# Fitting a nanobody to prefoldin subunit 6

The target is prefoldin subunit 6 from Basidiomycota: MASLEAQYQAGTAEYSKLQADYSKAVAHRQRLDAQQSESQAVQKEFATLTPDNSVYKLVGPVLLKQDPTEAKANVEKRLQFINSEIERVEGNLKELDANLDKKKMDLVYIQTQLKQKQETQQQLLTGGGAEVKSKSSAVAV

The starting nanobody is: QLQLVESGGGLVQAGGSMRLSCAASRNFSYLYAGWHRQAPGKQRELVAKIDGGIISYADSVKGRFTISRDNTKNTVYLQMNSLKVEDTAVYYCAASYPRESDTYWGQGTQVTVSS

Modelled complex:
């Protein structure tokens, strides 16, 4: 049976995890921006190729000559993949943002319940303390 | 990479009006957006922003400037009315993810207010 205090602590831990996941997703999204820009620059270079130009791929320590038509197609496939990943990560960001808002609302609710519990407990102690104090004053007499 | 391009700047007489536009290279409706400006010899300062539907303005422009956003056009606007010479600056469009401090910037557009 989880107390309100324990529920609040568990909820704040979950909120912190969601915040960390959000930051990781933003970092991932920013890396995809960089990858997209790099691949777009390569695509732009390929658009300027003439029959006299050659394309090479570095494989370990060796440069291998590439078919320019195949190289262009591979860059297009890479851009399609990057664009689909951008959409997926932005969907995840929206979902994480909604989950963070919902968890914050849950935590505010628990905090309100803790405040009411504390006020009720304080009223009981104040009434009991006043009653005890009255008895103590009578004895002191 | 999100690219922001400002337009609409230029020369205008004091008391005049001008509308700046900021076009994004892709959908950025999830991002917070705003306008900053940098006058000669001064630091860049916030002018107006839209953060998750909350609009705020610098005190120096309240009542004269209006920020707005059209998500269908991926564009943010700054309507500037009752322009003063001290509004002369390079105006920059800015966008950022909620909960993150990193900011995408445009290249800026010059606004010059003559007396």
């Amino acid at each position: 049976m989880a107390s309100l205090e324990a529920q609040y602590q568990a909820g704040t831990a979950e909120y912190s995890k969601l915040q960390a996941d959000y930051s990781k997703a933003v970092a991932h999204r920013q890396r995809l921006d960089a990858q997209q820009s790099e691949s777009q620059a390569v695509q732009k270079e390929f658009a300027t190729l003439t029959p006299d130009n050659s394309v090479y791929k570095l494989v370990g320590p060796v440069l291998l000559k590439q078919d320019p038509t195949e190289a262009k197609a591979n860059v297009e496939k890479r851009l399609q993949f990057i664009n689909s990943e951008i959409e997926r990560v932005e969907g995840n960001l929206k979902e994480l943002d909604a989950n963070l808002d919902k968890k914050k609302m849950d935590l505010v609710y628990i905090q309100t319940q803790l405040k009411q519990k504390q006020e009720t407990q304080q009223q009981l102690l104040t009434g009991g303390g006043a009653e005890v104090k009255s008895k103590s004053s009578a004895v002191a007499v | 990479q999100l690219q922001l391009v400002e337009s609409g700047g230029g020369l205008v007489q004091a008391g005049g009006s001008m509308r700046l536009s900021c076009a994004a290279s892709r959908n950025f409706s999830y991002l917070y957006a705003g306008w900053h400006r940098q006058a000669p010899g001064k630091q860049r300062e916030l002018v107006a922003k839209i953060d998750g539907g909350i609009i705020s303005y610098a005190d120096s422009v309240k009542g004269r400037f209006t920020i707005s956003r059209d998500n269908t056009k991926n564009t943010v606007y700054l309507q500037m009315n009752s322009l003063k010479v001290e509004d002369t600056a390079v105006y920059y469009c800015a966008a950022s993810y909620p909960r993150e401090s990193d900011t995408y910037w445009g290249q800026g557009t010059q606004v010059t207010v003559s007396s």

The site lies on the target's helices. Tyr22, Val26, Leu93 and Leu100 offer nonpolar surface, accompanied by the acidic Asp33, Glu90, Asp97 and Asp101 and the basic Arg29 and Lys94. The nanobody meets them with its CDR1 and CDR3 loops. Residues are numbered sequentially along each chain, without an antibody numbering scheme.

Every effect described here rests on a computed assessment of a predicted structure, and nothing is measured. Each mutant is made from, and compared with, the best sequence so far, called the working design.

## 1. Y30F/R99Q

Q: Binder Tyr30, in CDR1, hydrogen-bonds to target Tyr22 and lies against it, Leu93, Lys94 and Asp97. Binder Arg99, in CDR3, touches target Tyr22 and Leu100 and forms salt bridges with Asp97 and Asp101. What does Y30F/R99Q do?

A: The mutant is a poorer predicted binder, with no reliable placement on the target. Losing the hydroxyl, the positive charge or both could be responsible.

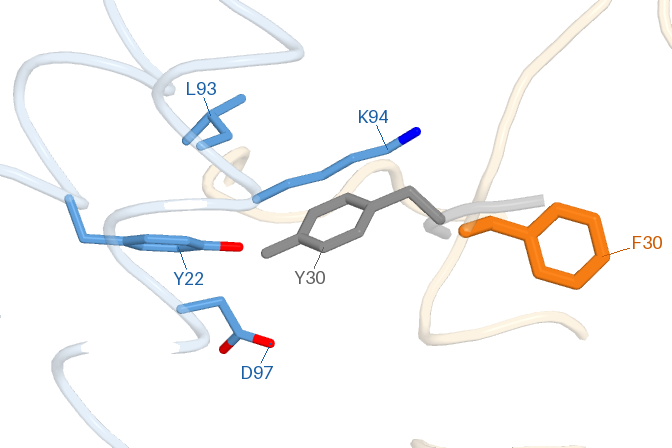
Y30F overlaid on the working design's pose, with the old side chain gray, the new one orange, and target Tyr22, Leu93, Lys94 and Asp97 blue. In every panel, a dashed line is a polar contact in that particular model; only those that persist from model to model count as bonds in the text.

## 2. R26H/Y104N

Q: In CDR1, Arg26 pairs with target Asp33 and Glu90, though it sits near the like-charged Arg29. In CDR3, Tyr104 hydrogen-bonds to target Asp33. How does R26H/Y104N fare?

A: The calculation disfavors it and leaves the pose uncertain. Both new side chains are shorter and histidine is mostly neutral, so they may engage the acids less well.

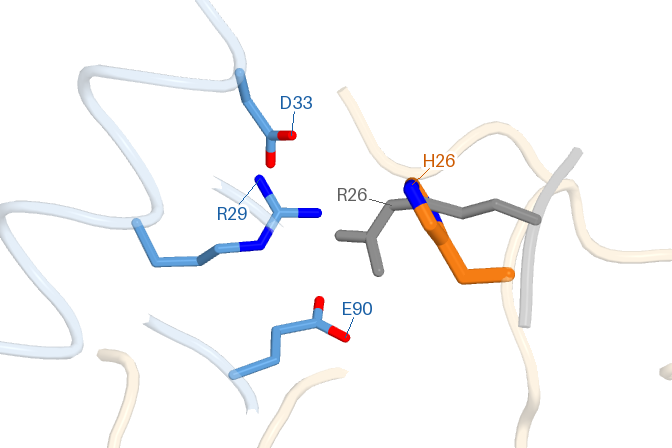
R26H overlaid on the working design's pose, near target Arg29, Asp33 and Glu90.

## 3. P98I/E100P

Q: In CDR3, Pro98 makes a backbone hydrogen bond to target Tyr22, while Glu100 rests on target Tyr22 and Val26 and hydrogen-bonds to Ser23. What follows from P98I/E100P?

A: This is a poorer predicted binder, and its contacts cannot be trusted. Proline at 100 cannot supply glutamate's side-chain hydrogen bond, and moving a proline may also reshape the loop.

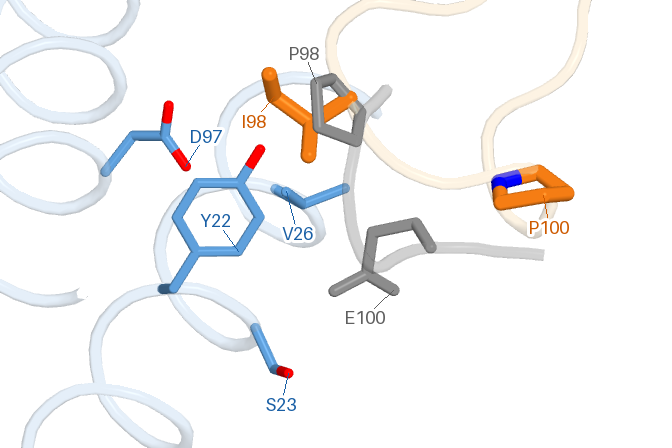
P98I/E100P overlaid on the working design's pose, with target Tyr22, Ser23, Val26 and Asp97.

## 4. Y97L

Q: Binder Tyr97, in CDR3, sits against target Val26, Arg29 and Leu93 and hydrogen-bonds to Arg29. What happens with Y97L alone?

A: The substitution is disfavored by the calculation, and no dependable pose emerges. Nonpolar character alone seems insufficient here, so tyrosine's broad ring or its hydroxyl probably matters.

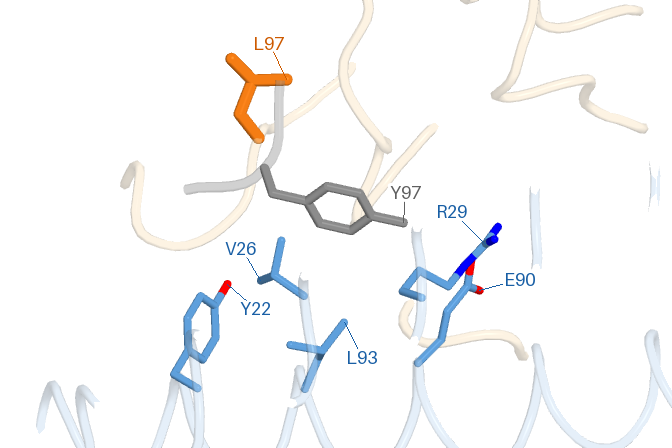
Y97L among target Tyr22, Val26, Arg29, Glu90 and Leu93.

## 5. P98I/D102T

Q: Binder Pro98 bonds through its backbone to target Tyr22, and Asp102, further along CDR3, hydrogen-bonds to target Gln30. Where does P98I/D102T rank?

A: It is a poorer predicted binder whose position is unresolved. Both new residues branch close to the backbone, which might alter the loop, but their effects cannot be separated.

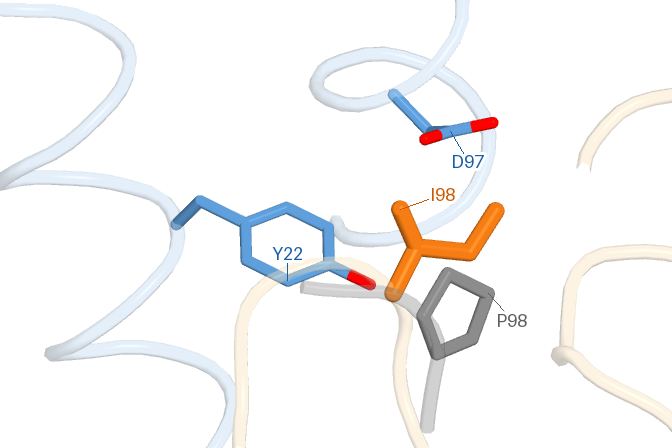
P98I beside target Tyr22 and Asp97.

## 6. R26P/Y97Q

Q: Binder Arg26 pairs with target Asp33 and Glu90, and binder Tyr97 covers target Val26, Arg29 and Leu93. What is the effect of R26P/Y97Q?

A: The calculation disfavors the pair and cannot place it with confidence. A charge and an aromatic ring disappear together. Y97L makes the tyrosine a plausible cause, though the proline may contribute.

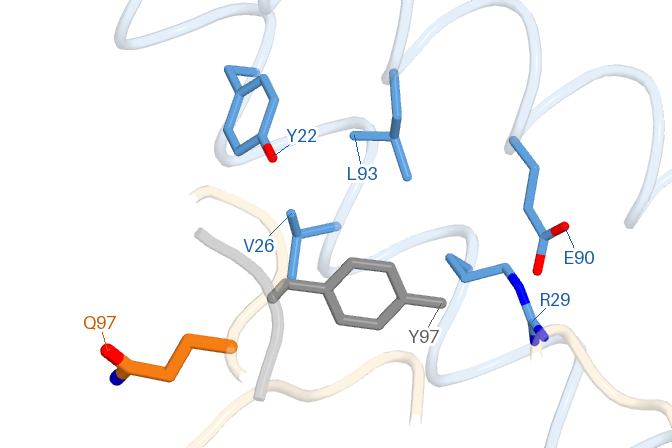
Y97Q with target Tyr22, Val26, Arg29, Glu90 and Leu93.

## 7. R99I/D102F

Q: Binder Arg99 forms salt bridges with target Asp97 and Asp101, while binder Asp102 bonds to target Gln30. How does R99I/D102F compare?

A: The result is a poorer predicted binder without a trustworthy pose. A likely reason is that nonpolar side chains cannot replace those polar interactions.

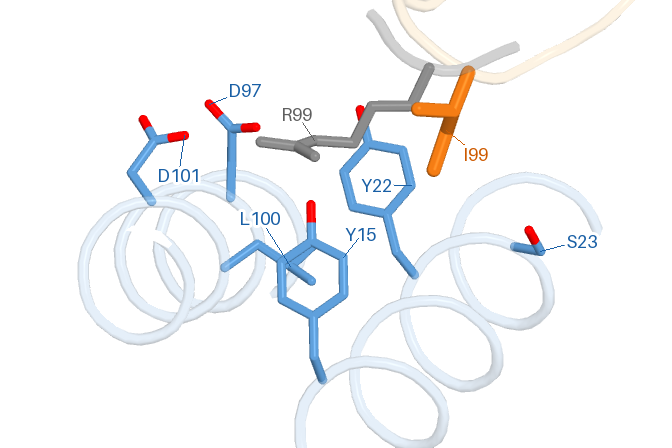
R99I overlaid on the working design's pose, near target Tyr22, Asp97, Leu100 and Asp101.

## 8. R26Q/P98L

Q: Binder Arg26 reaches target Asp33 and Glu90, and the backbone of binder Pro98 bonds to target Tyr22. What comes of R26Q/P98L?

A: It is disfavored by the calculation, and how it sits is unclear. Glutamine is polar but cannot form salt bridges, which may matter, although leucine could also carry a cost.

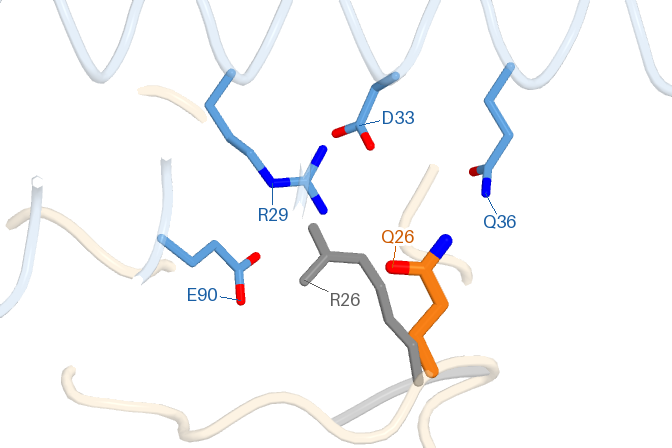
R26Q overlaid on the working design's pose, with target Arg29, Asp33, Gln36 and Glu90.

## 9. Y30K

Q: Binder Tyr30 lies across target Tyr22, Leu93, Lys94 and Asp97. What does Y30K do by itself?

A: Lysine makes a poorer predicted binder, with no reliable contacts to inspect. Its flexible chain probably covers this patch less well than tyrosine, and its charge could repel target Lys94.

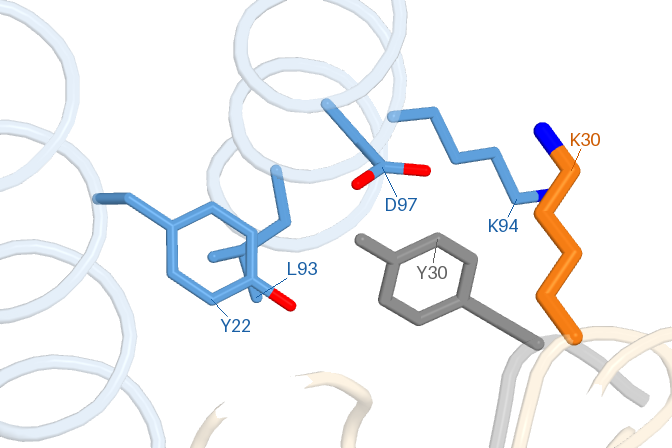
Y30K overlaid on the working design's pose, against target Tyr22, Leu93, Lys94 and Asp97.

## 10. R26H/P98L

Q: Binder Arg26 has its salt bridges to target Asp33 and Glu90, and binder Pro98 its backbone bond to target Tyr22. What about R26H/P98L?

A: The calculation disfavors this combination and yields no convincing pose. Losing the charge at 26 is a possible reason, but neither substitution has been tested alone.

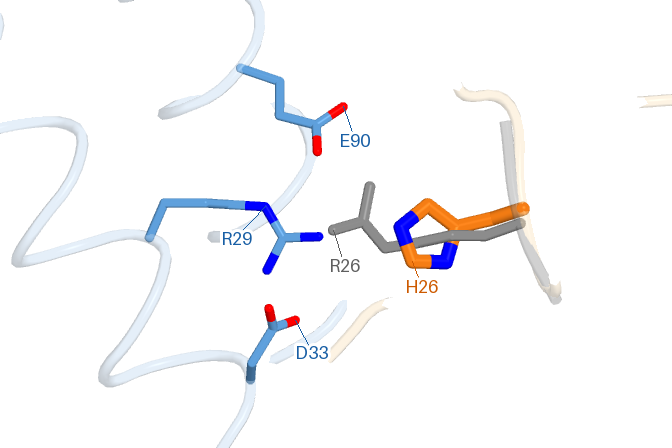
R26H overlaid on the working design's pose, beside target Arg29, Asp33 and Glu90.

## 11. F28I/P98R

Q: Phe28, in CDR1, has no consistent target contact, while binder Pro98 offers only its backbone bond to target Tyr22. How does F28I/P98R fare?

A: It is a far better predicted binder and becomes the working design. Arg98 keeps the backbone bond, rests against target Asp97 and forms salt bridges with Asp97 and Asp101. Binder Asn27 and Tyr30 gain hydrogen bonds to target Glu90, which Tyr30 also leans on. Meanwhile, Tyr30 loses its hydrogen bond to target Tyr22, and binder Tyr97 its packing against target Arg29.

A second arginine at the acidic patch plausibly explains the gain, though F28I may share the credit. Proline is apparently dispensable at 98, and the isoleucine and leucine tried earlier offer no charge in its place.

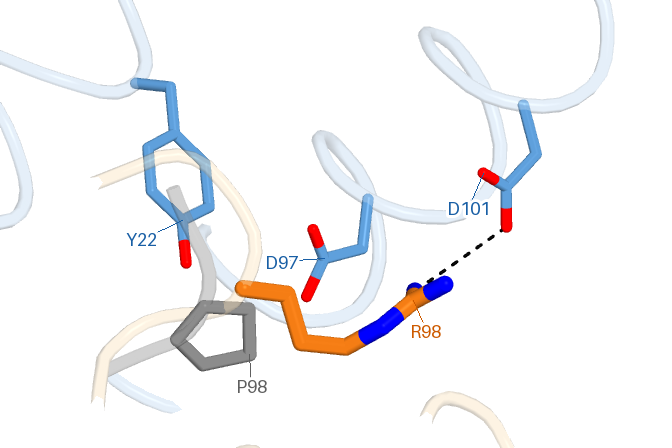
P98R with target Tyr22, Asp97 and Asp101.

## 12. Y32A/S101A

Q: Neither Tyr32 in CDR1 nor Ser101 in CDR3 consistently touches the target. What does Y32A/S101A change?

A: The calculation favors it, and both substitutions join the working design. Neither alanine makes a lasting target contact, so the contacts do not explain the gain.

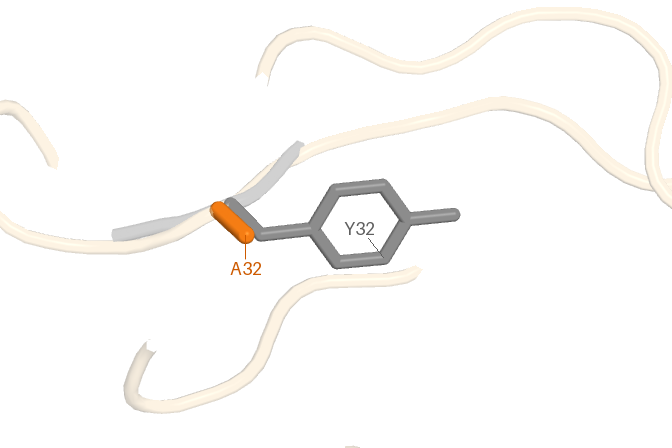
Y32A, with no target residue close enough to draw.

## 13. S96R

Q: Ser96, in CDR3, also lacks a regular partner on the target. What happens with S96R?

A: This mutant is a better predicted binder and is carried forward. Arg96 finds no steady partner either. An effect on loop shape or overall charge is possible, but the contacts give no answer.

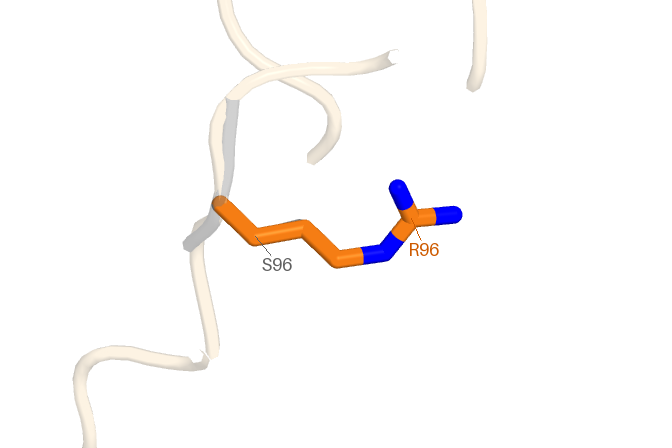
S96R, with no target residue within drawing range.

## 14. R99G/E100Q

Q: Binder Arg99 touches target Tyr22 and Leu100, pairs with Asp97 and Asp101, and now bonds to the Asp97 backbone. Binder Glu100 hydrogen-bonds to target Ser23 and touches Val26. Where does R99G/E100Q rank?

A: It is strongly disfavored by the calculation, so the working design stands. Gly99 only grazes target Gln19, while Gln100 keeps the Ser23 bond but leaves Val26. Binder Arg98 shifts its packing from target Asp97 to Tyr22 and bonds to the Asp97 backbone. Binder Tyr30 gains a backbone bond to target Tyr22, and binder Tyr97 loses touch with target Leu93.

Losing Arg99's salt bridges and packing is the likeliest cause, although E100Q may add to it.

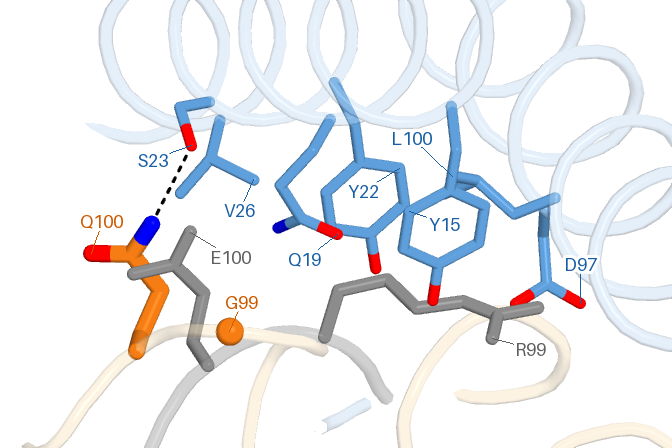
R99G/E100Q near target Gln19, Tyr22, Ser23, Val26, Asp97 and Leu100.

## 15. Y30F/R98K

Q: Binder Tyr30 now hydrogen-bonds to target Arg29 and Glu90 and lies on Glu90, Leu93 and Lys94. Binder Arg98 pairs with target Asp97 and Asp101 and bonds through its backbone to Tyr22. What does Y30F/R98K do?

A: It gives a far poorer predicted binder and is not kept. Phe30 preserves the packing but loses both hydrogen bonds. Lys98 retains its contacts with target Tyr22 and Asp97 but loses Asp101, while binder Arg26 gains packing against target Asp33. The hydroxyl, arginine's longer reach and forked tip, or both probably matter.

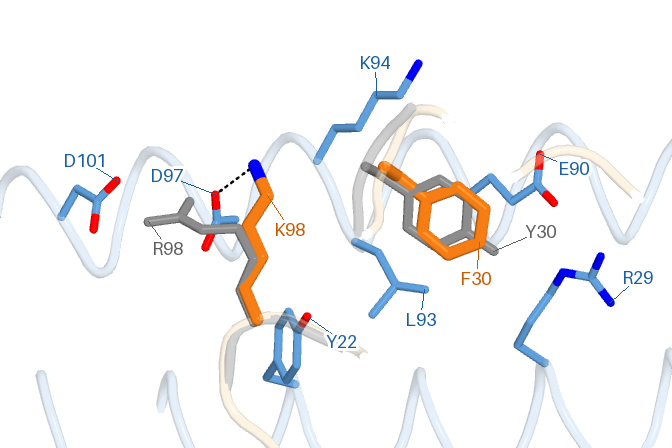
Y30F/R98K with target Tyr22, Arg29, Glu90, Leu93, Lys94, Asp97 and Asp101.

## What the predictions favor

The best design carries F28I/Y32A/S96R/P98R/S101A and is a far better predicted binder than the start, with a confidently modelled interface.

Its sequence is: QLQLVESGGGLVQAGGSMRLSCAASRNISYLAAGWHRQAPGKQRELVAKIDGGIISYADSVKGRFTISRDNTKNTVYLQMNSLKVEDTAVYYCAARYRREADTYWGQGTQVTVSS

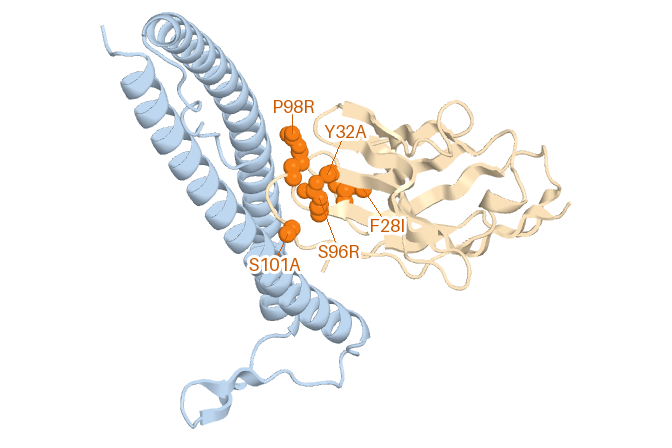
The final complex, with the target pale blue, the binder pale orange and the side chains that differ from the start as orange spheres.

The predictions favor arginines at binder positions 98 and 99, where both can pair with target Asp97 and Asp101. They also favor tyrosine at 97, to cover target Tyr22, Val26 and Leu93, and at 30, to lie on target Leu93 and Lys94 while bonding to Arg29 and Glu90. Single substitutions support both tyrosines, whereas the evidence for these arginines comes from paired changes.

Polar side chains complete the modelled interface: binder Arg26 meets target Asp33, Asn27 meets target Glu90, Glu100 meets target Ser23, and Tyr104 meets target Gln30. Binder Arg96 and the Ala32/Ala101 pair are favored without steady contact, and Ile28 is never tested apart from Arg98.

The calculations argue against replacing Tyr30 or Tyr97, and against combinations that strip charge from binder positions 26 or 99 or put isoleucine or leucine at 98. Even phenylalanine at 30 together with lysine at 98 is strongly disfavored. This target appears to want side chains that lie along its helices and also end in a polar group able to reach its charged residues.